Serial residue swaps in an antibody Fv against a plant ribonuclease E/G domain-containing protein

The target was the RNA-binding protein AU-1/ribonuclease E/G domain-containing protein from Spermatophyta, the seed plants; the sequence used may be one domain of it. The binder was an antibody Fv, a paired heavy-chain and light-chain variable domain. The structures and the binding outcomes below are all computed predictions, not laboratory measurements. Residues are numbered sequentially along each chain, not by an antibody scheme.

Target sequence: MFGQGTSQEKAILDVNLEAAKQIARELRLRDIGGIIVVDFIDMTDDSNKRLIYEEMKKAVEKDRSTVGVSELSKLGLMEITRKRVMCY

Starting binder, heavy chain then light chain: VH: EVQLVESGGDLVKPGGSLKLSCAASGFDVRRAWMSWVRQTPDKRLEWVATIASIDGNTYYPDTVKGRFTISRDNAKNTLYLQMSSLKSEDTAMYYCTRTKKHFGFSSLIFWYWGQGTSVTVSS VL: NIMMTQSPSSLAVSAGEKVTMNCKSSQSLLDSKNGKNSLAWYQQKPGQSPKLLIYWALLRKSGVPDRFTGSGSGTDFTLTISSVQTEDLAVYYCHQSLSPSSNTFGGGTKLEIK

Backbone model:
């Protein structure tokens, strides 16, 4: 079986990488807390799944709060946990 | 591995009620968008209901709004469709879907489909 | 209401031939925010449930052979099968989803293999 690690896989990776950056920004700007589930587009290449995970970890590094990030599931789901910074 | 198994389809009279179930495995129904899509005898597909992940907001077309209710039981990992005031036009094969709605996109995509459960509304 | 029109309603071809089928929407499906079209293609083989082939007009779901190609933008979309195989016998449906509350399927194109 051939074809899923090709130019389409790169296009999916690019969409998912941009989503990770946007999500991290939204979490910080809106001070979102609790459990957040992100539905990334399914990828077959494990190295690409790891790139999304590492991009999210990098993107949340500048957040004031402690942010937990799971690796992607086989279904493309990532679980993020964040504690709100602002209480009032 | 995602599996979706629908049940509860039956023969009912016009005006009757029926509750369909969709047992999910391989994922947590609370953490997914899920939908019901039906296929009428003429083979046309029609979206029927959607429930959002986590917050559980629901969406319906006008054709079923007020008569059908989508819900889930997270402890049983099961999706439901409660149908009331059934009409002959509701006769169809009802499919459960695990639906995707990606960040930054408005669209729904019916990613995984069950095998369906048959509903017949006839006197 | 967004109307989805598929053509042809049916066609028959020999294995190995190229097949093109069309889907037209009554409104643009282009989401200007992200530049993607809210259009998917599904395949339903006899006796089976529908299966996703193409999403956002262009992208194949994992496991879909690369002989399946989606194209088009705005209101006009095409599904192409570059070299039809006998297992491609199915009805093909397009689907618009401009929002969670707006979902319409086309009437389907039945593909038969001679």
């Amino acid at each position: 079986m051939f074809g899923q690690g090709t130019s389409q896989e790169k296009a999916i990776l690019d969409v998912n990488l941009e989503a990770a950056k946007q999500i991290a920004r939204e979490l910080r700007l809106r001070d979102i807390g609790g459990i957040i589930v992100v539905d990334f587009i399914d990828m077959t290449d494990d190295s690409n799944k790891r790139l999304i995970y590492e991009e999210m970890k990098k993107a949340v590094e500048k957040d004031r709060s402690t942010v937990g990030v799971s690796e992607l599931s086989k279904l493309g789901l990532m679980e993020i946990t964040r504690k709100r910074v602002m209480c009032y | 591995e995602v599996q979706l198994v629908e049940s509860g389809g039956d023969l009912v009279k016009p005006g009757g009620s029926l509750k369909l179930s969709c047992a999910a495995s391989g994922f947590d129904v609370r953490r997914a968008w899920m939908s019901w899509v039906r296929q009428t005898p003429d083979k046309r597909l029609e979206w029927v209901a959607t429930i959002a992940s986590i917050d559980g907001n629901t969406y319906y077309p006008d054709t079923v709004k007020g008569r059908f209710t989508i819900s889930r039981d997270n402890a049983k990992n099961t999706l439901y469709l409660q149908m009331s005031s059934l009409k002959s036009e509701d006769t169809a094969m009802y499919y459960c879907t695990r639906t995707k709605k990606h960040f930054g996109f408005s669209s729904l995509i019916f990613w995984y489909w069950g095998q369906g459960t048959s509903v017949t509304v006839s006197s | 209401n967004i109307m989805m029109t598929q053509s042809p309603s049916s066609l028959a071809v020999s294995a190995g031939e190229k097949v093109t089928m069309n889907c037209k929407s009554s409104q643009s499906l282009l989401d200007s925010k992200n530049g993607k079209n809210s259009l998917a293609w599904y395949q339903q083989k006899p006796g089976q449930s529908p299966k996703l082939l193409i999403y956002w007009a262009l992208l194949r779901k994992s496991g879909v052979p690369d002989r399946f190609t989606g194209s088009g933008s705005g209101t006009d979309f095409t599904l192409t099968i570059s070299s039809v195989q006998t297992e491609d016998l199915a009805v093909y449906y397009c689907h618009q989803s401009l929002s969670p509350s707006s979902n319409t399927f086309g009437g389907g194109t039945k593909l038969e293999i001679k």

The site on the target combined a helical face (Gln8, Val15, Ala19, Gln22, Ile23, Glu26), strand residues (Val37, Asp39, Leu77, Glu79) and loops carrying Phe40, Ile41, Asp42 and Leu75. It was therefore largely greasy, with acidic groups at Asp39, Asp42 and Glu79. In the starting model, heavy-chain Arg31 paired with target Glu79, while heavy-chain Arg98 and Lys100 paired with Asp39, Lys100 also reaching Asp42. Heavy-chain Phe103 lay against Gln22, Ile23 and Glu26, and Phe105 against Val15. The light chain contributed Tyr55 and Trp56 near Ile41, and Leu59 and Arg60 at Gln8. Each trial below was compared with the running best, which at first was this design.

Trial 1 combined heavy-chain Phe27→Val with light-chain Arg60→Gly. The pair was predicted to make no difference to binding, and the running best stayed as it was. Heavy-chain Phe27 had only grazed target Leu75, whereas Val27 rested against it. Light-chain Arg60 had hydrogen-bonded to target Gln8 through its backbone, and Gly60 kept that bond. Since the bond did not need the arginine side chain, losing that side chain was plausibly cheap.

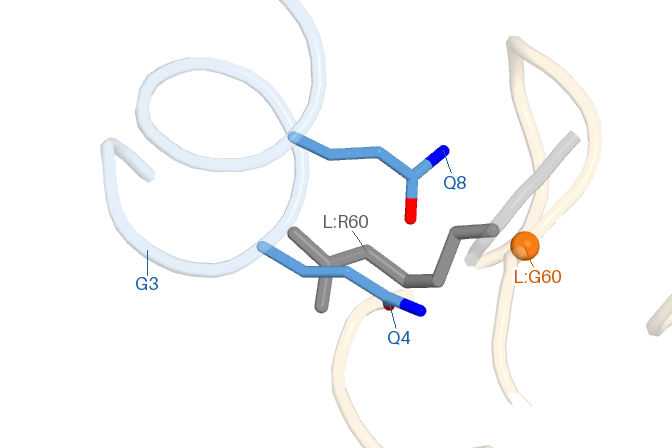
Close-up of light-chain Arg60→Gly, with the old side chain in gray, the new one in orange and target residues Gly3, Gln4 and Gln8 in blue. Here and below, any dashes link polar atoms that lie close in one sampled model; the description keeps to bonds found in a majority of the models.

Trial 2 paired light-chain Leu58→Phe with light-chain Arg60→Ile. On the matter of these two swaps, binding was predicted to be unaffected, and neither was kept. Phe58 touched target Phe2 and Gln8 only lightly, little more than Leu58 had done with Gln8. Ile60 retained the backbone hydrogen bond to Gln8, and neighbouring light-chain Leu59 gained contact with Phe2. The unchanged backbone bond again offers a likely reason for the tolerance at position 60.

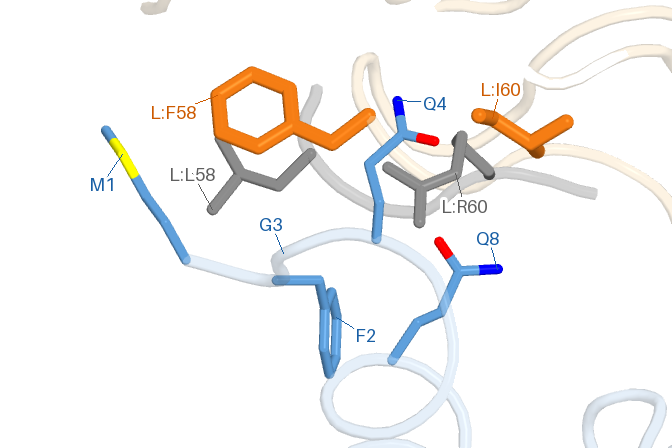
Close-up of light-chain Arg60→Ile and Leu58→Phe, with target residues Met1, Phe2, Gly3, Gln4 and Gln8.

Trial 3 joined heavy-chain Arg98→His and heavy-chain Phe103→Ile. With both, the binder was predicted to rank alongside the running best, which was retained. Arg98 had formed a salt bridge with target Asp39; His98 sat against Leu75 instead. Phe103 had covered Gln22, Ile23 and Glu26, whereas Ile103 met Ile23 and Val38 and bonded backbone to backbone with Asp39. The binder also shifted on the target, and heavy-chain Lys101 gained a backbone hydrogen bond to Asp39. These new contacts may have offset the lost salt bridge.

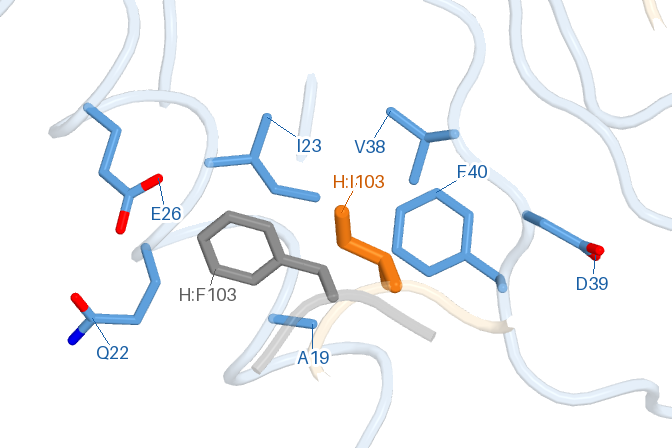
Close-up of heavy-chain Phe103→Ile, with target residues Ala19, Gln22, Ile23, Glu26, Val38, Asp39 and Phe40.

Trial 4 brought together light-chain Arg60→Tyr and light-chain Ser62→Ala. The swaps were expected to leave binding as it was, and were not carried forward. Tyr60 kept the backbone hydrogen bond to target Gln8 and laid its side chain against Gln4 and Gln8. Ser62 had made only slight contact with Thr44, which Ala62 lost. The added tyrosine contact brought no predicted gain, and the contacts do not show why.

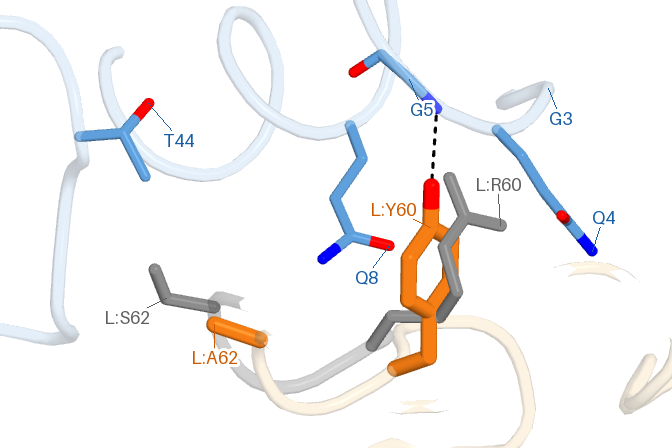
Close-up of light-chain Arg60→Tyr and Ser62→Ala, with target residues Gly3, Gln4, Gly5, Gln8 and Thr44.

Trial 5 made heavy-chain Phe27→Val and heavy-chain Arg31→Ile together. They yielded a binder predicted to grip the target just as firmly as the running best, which remained in place. Val27 lost the faint touch on target Leu75. Arg31 had packed against Val37 and paired with Glu79; Ile31 gave up that charge pairing but lay against Val37 and Leu77. Greasy contact may have compensated for the missing salt bridge.

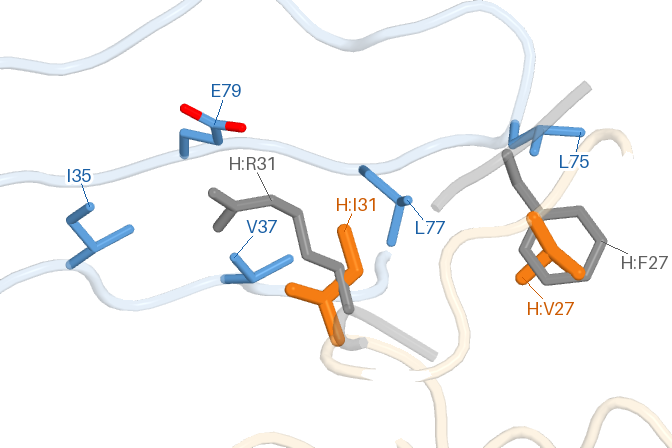
Close-up of heavy-chain Arg31→Ile and Phe27→Val, with target residues Ile35, Val37, Leu75, Leu77 and Glu79.

Trial 6 set heavy-chain Ile54→Leu beside heavy-chain Ser106→Pro. The two were predicted to improve binding, and both entered the running best. Ile54 had only brushed target Val37, while Leu54 packed against it. Position 106 had no steady target contact before or after. Heavy-chain Trp111 also gained contact with Ile41, though Lys100 lost its packing on Asp39. The fuller leucine contact with Val37 is a plausible contributor, but the proline's share could not be separated.

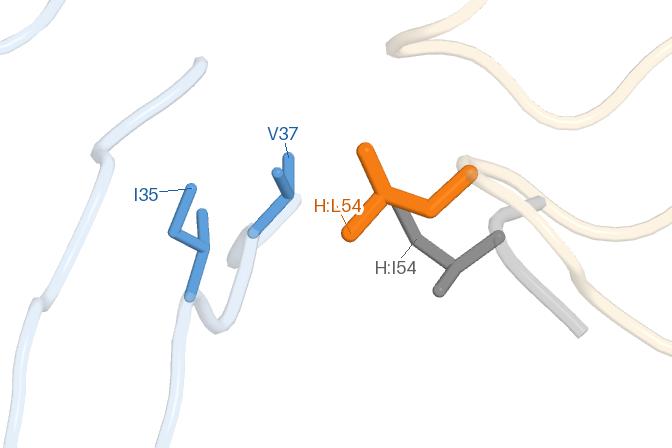
Close-up of heavy-chain Ile54→Leu, with target residues Ile35 and Val37.

Trial 7 tested heavy-chain Lys100→Trp with heavy-chain Phe103→Asn. On the matter of this pair, binding was predicted to suffer badly, and the running best was unchanged. Lys100 had made salt bridges with target Asp39 and Asp42, and its side chain had hydrogen-bonded to the backbones of Phe40 and Leu75. Phe103 had packed on Gln22, Ile23 and Glu26. No reliable placement emerged for the altered binder, so its contacts could not be read. Tryptophan lacks lysine's charge and asparagine lacks phenylalanine's greasy ring; either loss could have mattered.

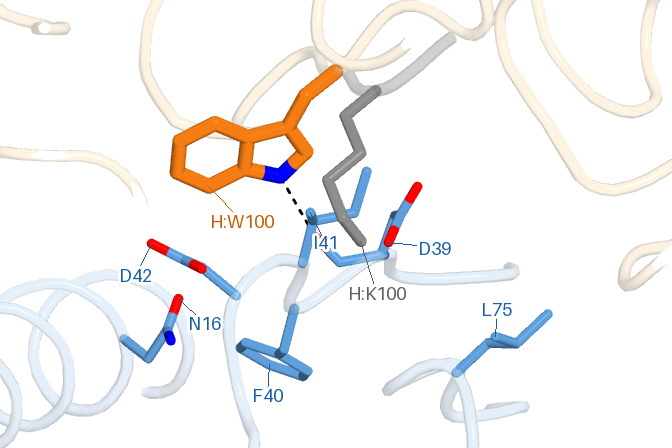
Close-up of heavy-chain Lys100→Trp, with target residues Asn16, Asp39, Phe40, Ile41, Asp42 and Leu75.

Trial 8 introduced heavy-chain Arg31→Lys and heavy-chain Ile109→Leu. With them, the binder was predicted to rank above the running best, and both swaps were carried forward. Lys31 preserved the salt bridge with target Glu79 and also packed on Val37 and Glu79. Residue 109 had no steady target contact in either form, while heavy-chain Phe105 gained contact with Val15. Keeping the positive charge opposite Glu79 probably suited the site, although the effect of Leu109 was not isolated.

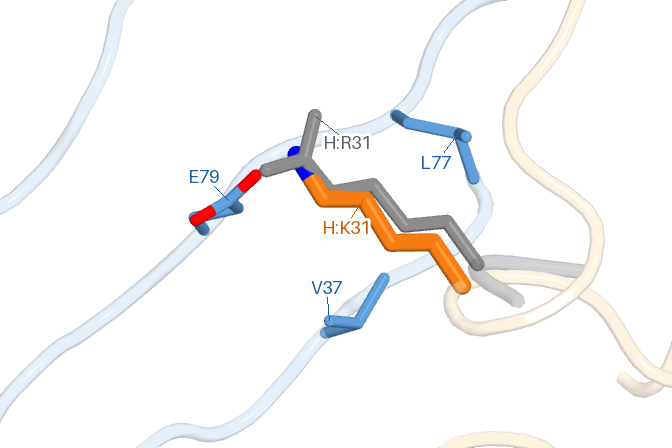
Close-up of heavy-chain Arg31→Lys, with target residues Val37, Leu77 and Glu79.

Trial 9 made a single swap, light-chain Lys36→Tyr. It was expected to improve binding, and it joined the running best. Lys36 had no steady target contact; Tyr36 packed against target Val15. Light-chain Leu58 and Leu59 also gained contact with Phe2, while heavy-chain Trp111 lost its packing on Asp42. The likely benefit was an aromatic ring against a greasy valine where a lysine had made no steady contact.

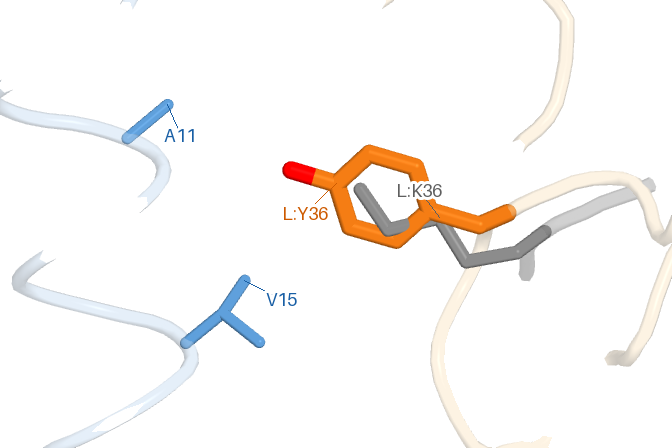
Close-up of light-chain Lys36→Tyr, with target residues Ala11 and Val15.

Trial 10 coupled heavy-chain Lys31→Ile with heavy-chain Trp111→Leu. The pair yielded a binder predicted to grip the target far less firmly than the running best, and neither swap was kept. Ile31 packed on target Val37 and Leu77 but lost the salt bridge with Glu79. Trp111 had packed on Ile41 and hydrogen-bonded to Asp42; Leu111 scarcely met Asp42. Because isoleucine at 31 had been tolerated in trial 5, the loss of tryptophan is a reasonable suspect, though the trial did not separate the two.

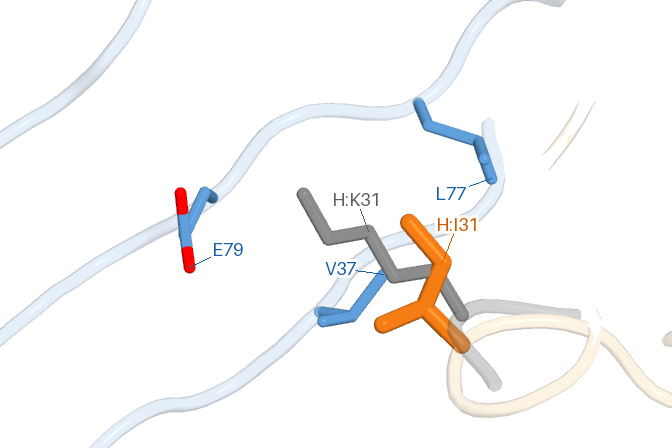
Close-up of heavy-chain Lys31→Ile, with target residues Val37, Leu77 and Glu79.

Trial 11 changed one residue, light-chain Tyr36→Glu. The swap was predicted to impair binding, and Tyr36 was retained. Tyr36 had packed on target Val15, whereas Glu36 made no steady contact. Heavy-chain Phe103 gained Ala19 and Trp111 gained Asp42, but light-chain Leu58 lost Phe2. A charged acid is a poor match for a greasy valine, which probably explains the decline.

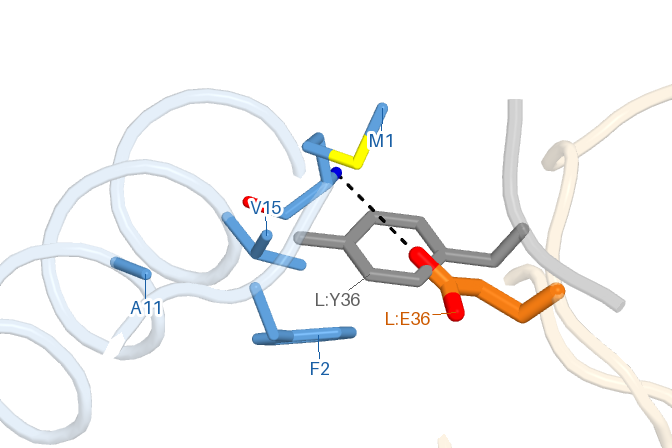
Close-up of light-chain Tyr36→Glu, with target residues Met1, Phe2, Ala11 and Val15.

Trial 12 combined heavy-chain Arg98→Lys and light-chain Tyr36→His. On the matter of these swaps, binding was predicted to suffer, and the running best stood. Arg98 had been salt-bridged to target Asp39, but Lys98 only grazed Leu75. His36 exchanged the Val15 contact for one with Phe2. Heavy-chain Lys31 gained packing on Leu77. The lost charge pairing may have contributed, despite lysine carrying the same charge as arginine, but the histidine could equally have done so.

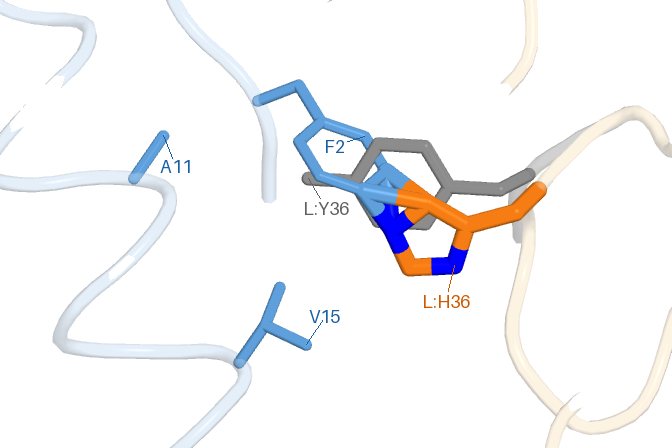
Close-up of light-chain Tyr36→His, with target residues Phe2, Ala11 and Val15.

Trial 13 placed heavy-chain Ala32→Val alongside heavy-chain Tyr112→Arg. With both, the binder was predicted to rank above the running best, and they were carried forward. Ala32 had no steady target contact, while the larger Val32 packed on target Leu77. Tyr112 had barely met Leu75, and Arg112 made no steady contact. Light-chain Leu58 and Leu59 lost their contacts with Phe2. The new valine–leucine contact probably helped, with the arginine's part unresolved.

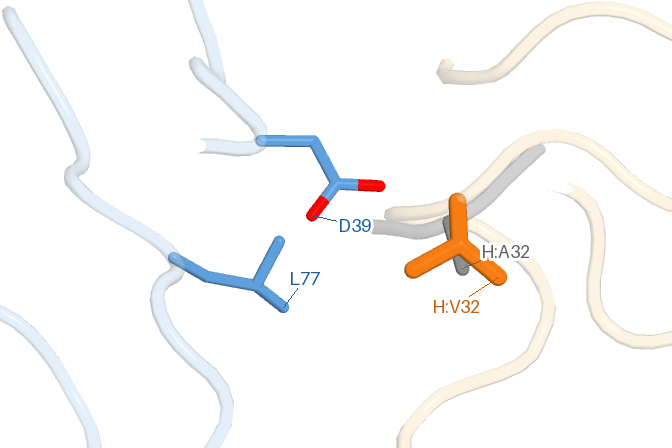
Close-up of heavy-chain Ala32→Val, with target residues Asp39 and Leu77.

Trial 14 altered two neighbours, light-chain Leu58→Ile and light-chain Leu59→Gly. The swaps were expected to weaken binding, and were dropped. Ile58 packed on target Phe2, but Gly59 only skimmed Phe2 and Gln8, where Leu59 had packed on Gln8. Light-chain Tyr36 and Tyr55 gained contact with Phe2, and heavy-chain Trp111 with Asp42. Glycine's lack of a side chain may have outweighed these gains.

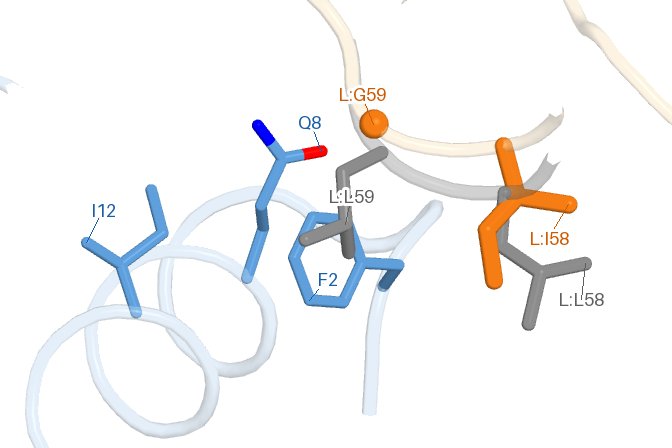
Close-up of light-chain Leu58→Ile and Leu59→Gly, with target residues Phe2, Gln8 and Ile12.

Trial 15 examined heavy-chain Arg98→Met alone. It yielded a binder predicted to grip the target less firmly than the running best, so Arg98 stayed. The salt bridge with target Asp39 disappeared and Met98 packed on Leu75. Heavy-chain Lys100 moved its hydrogen bond from the backbone of Phe40 to that of Leu75 and lost packing on Ile41, while His102 lost Val15. Uncharged methionine cannot replace the salt bridge, a likely cost in this pose.

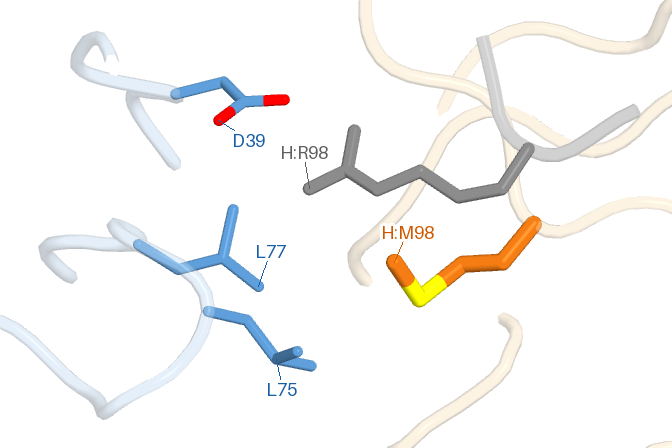
Close-up of heavy-chain Arg98→Met, with target residues Asp39, Leu75 and Leu77.

Trial 16 paired heavy-chain Lys100→Ser with light-chain Tyr36→Leu. Together they were predicted to impair binding, and the running best was left unaltered. Lys100 had salt-bridged target Asp39, hydrogen-bonded to the backbone of Phe40 and packed on Ile41; Ser100 kept only a hydrogen bond to Asp39. Leu36 lost Tyr36's contact with Val15. Arg98 also lost its salt bridge with Asp39, and Val32 its contact with Leu77. Serine's small, uncharged side chain may have been one cause, but the two swaps were not separated.

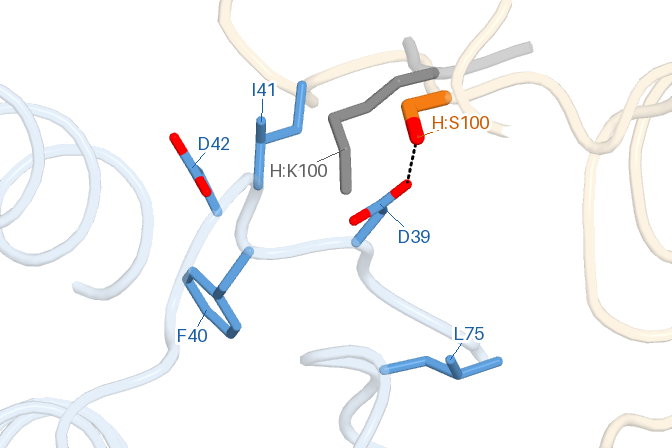
Close-up of heavy-chain Lys100→Ser, with target residues Asp39, Phe40, Ile41, Asp42 and Leu75.

The overall best was the design from trial 13, predicted to bind far better than the starting binder. It carried heavy-chain Arg31→Lys, Ala32→Val, Ile54→Leu, Ser106→Pro, Ile109→Leu and Tyr112→Arg, with light-chain Lys36→Tyr.

Final binder, heavy chain then light chain: VH: EVQLVESGGDLVKPGGSLKLSCAASGFDVRKVWMSWVRQTPDKRLEWVATIASLDGNTYYPDTVKGRFTISRDNAKNTLYLQMSSLKSEDTAMYYCTRTKKHFGFPSLLFWRWGQGTSVTVSS VL: NIMMTQSPSSLAVSAGEKVTMNCKSSQSLLDSKNGYNSLAWYQQKPGQSPKLLIYWALLRKSGVPDRFTGSGSGTDFTLTISSVQTEDLAVYYCHQSLSPSSNTFGGGTKLEIK

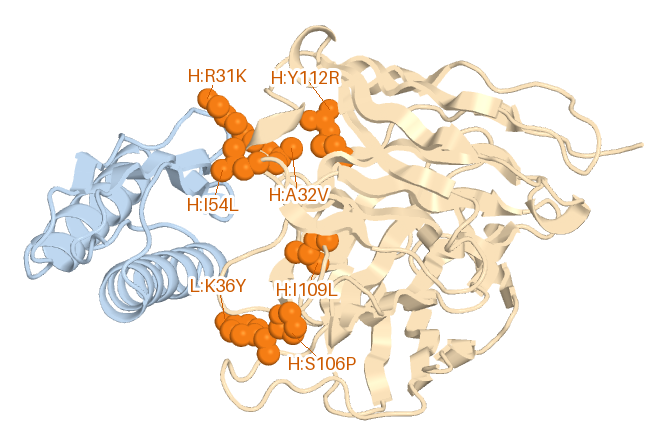
The whole final complex, with the target in pale blue, the binder in pale orange and the side chains that differ from the start as orange spheres.

Taken together, the predictions favored a binder that matched the target's acidic and greasy patches separately. Against Asp39, they favored arginine at heavy-chain 98: methionine alone was worse, lysine was worse in a pair, and histidine broke even only in a shifted pose. Lysine at heavy-chain 100 also appeared valuable, since tryptophan and serine each accompanied a decline, though always beside another swap. At heavy-chain 31, lysine served Glu79 and Val37 well, but isoleucine was once tolerated, so the charge there did not look essential.

For the greasy surface, the predictions favored tyrosine at light-chain 36 against Val15, the clearest lesson because lysine and glutamate were each compared with it alone. Leucine at heavy-chain 54 against Val37 and valine at heavy-chain 32 against Leu77 looked helpful, but each arrived with a partner. Keeping tryptophan at heavy-chain 111, a greasy residue at heavy-chain 103 and leucine at light-chain 59 seemed prudent, with the same reservation. Light-chain 60 was permissive, probably because its bond to Gln8 came from the backbone. The changes to avoid, on these predictions, were an acid at light-chain 36 and the loss of arginine at heavy-chain 98 in the final pose.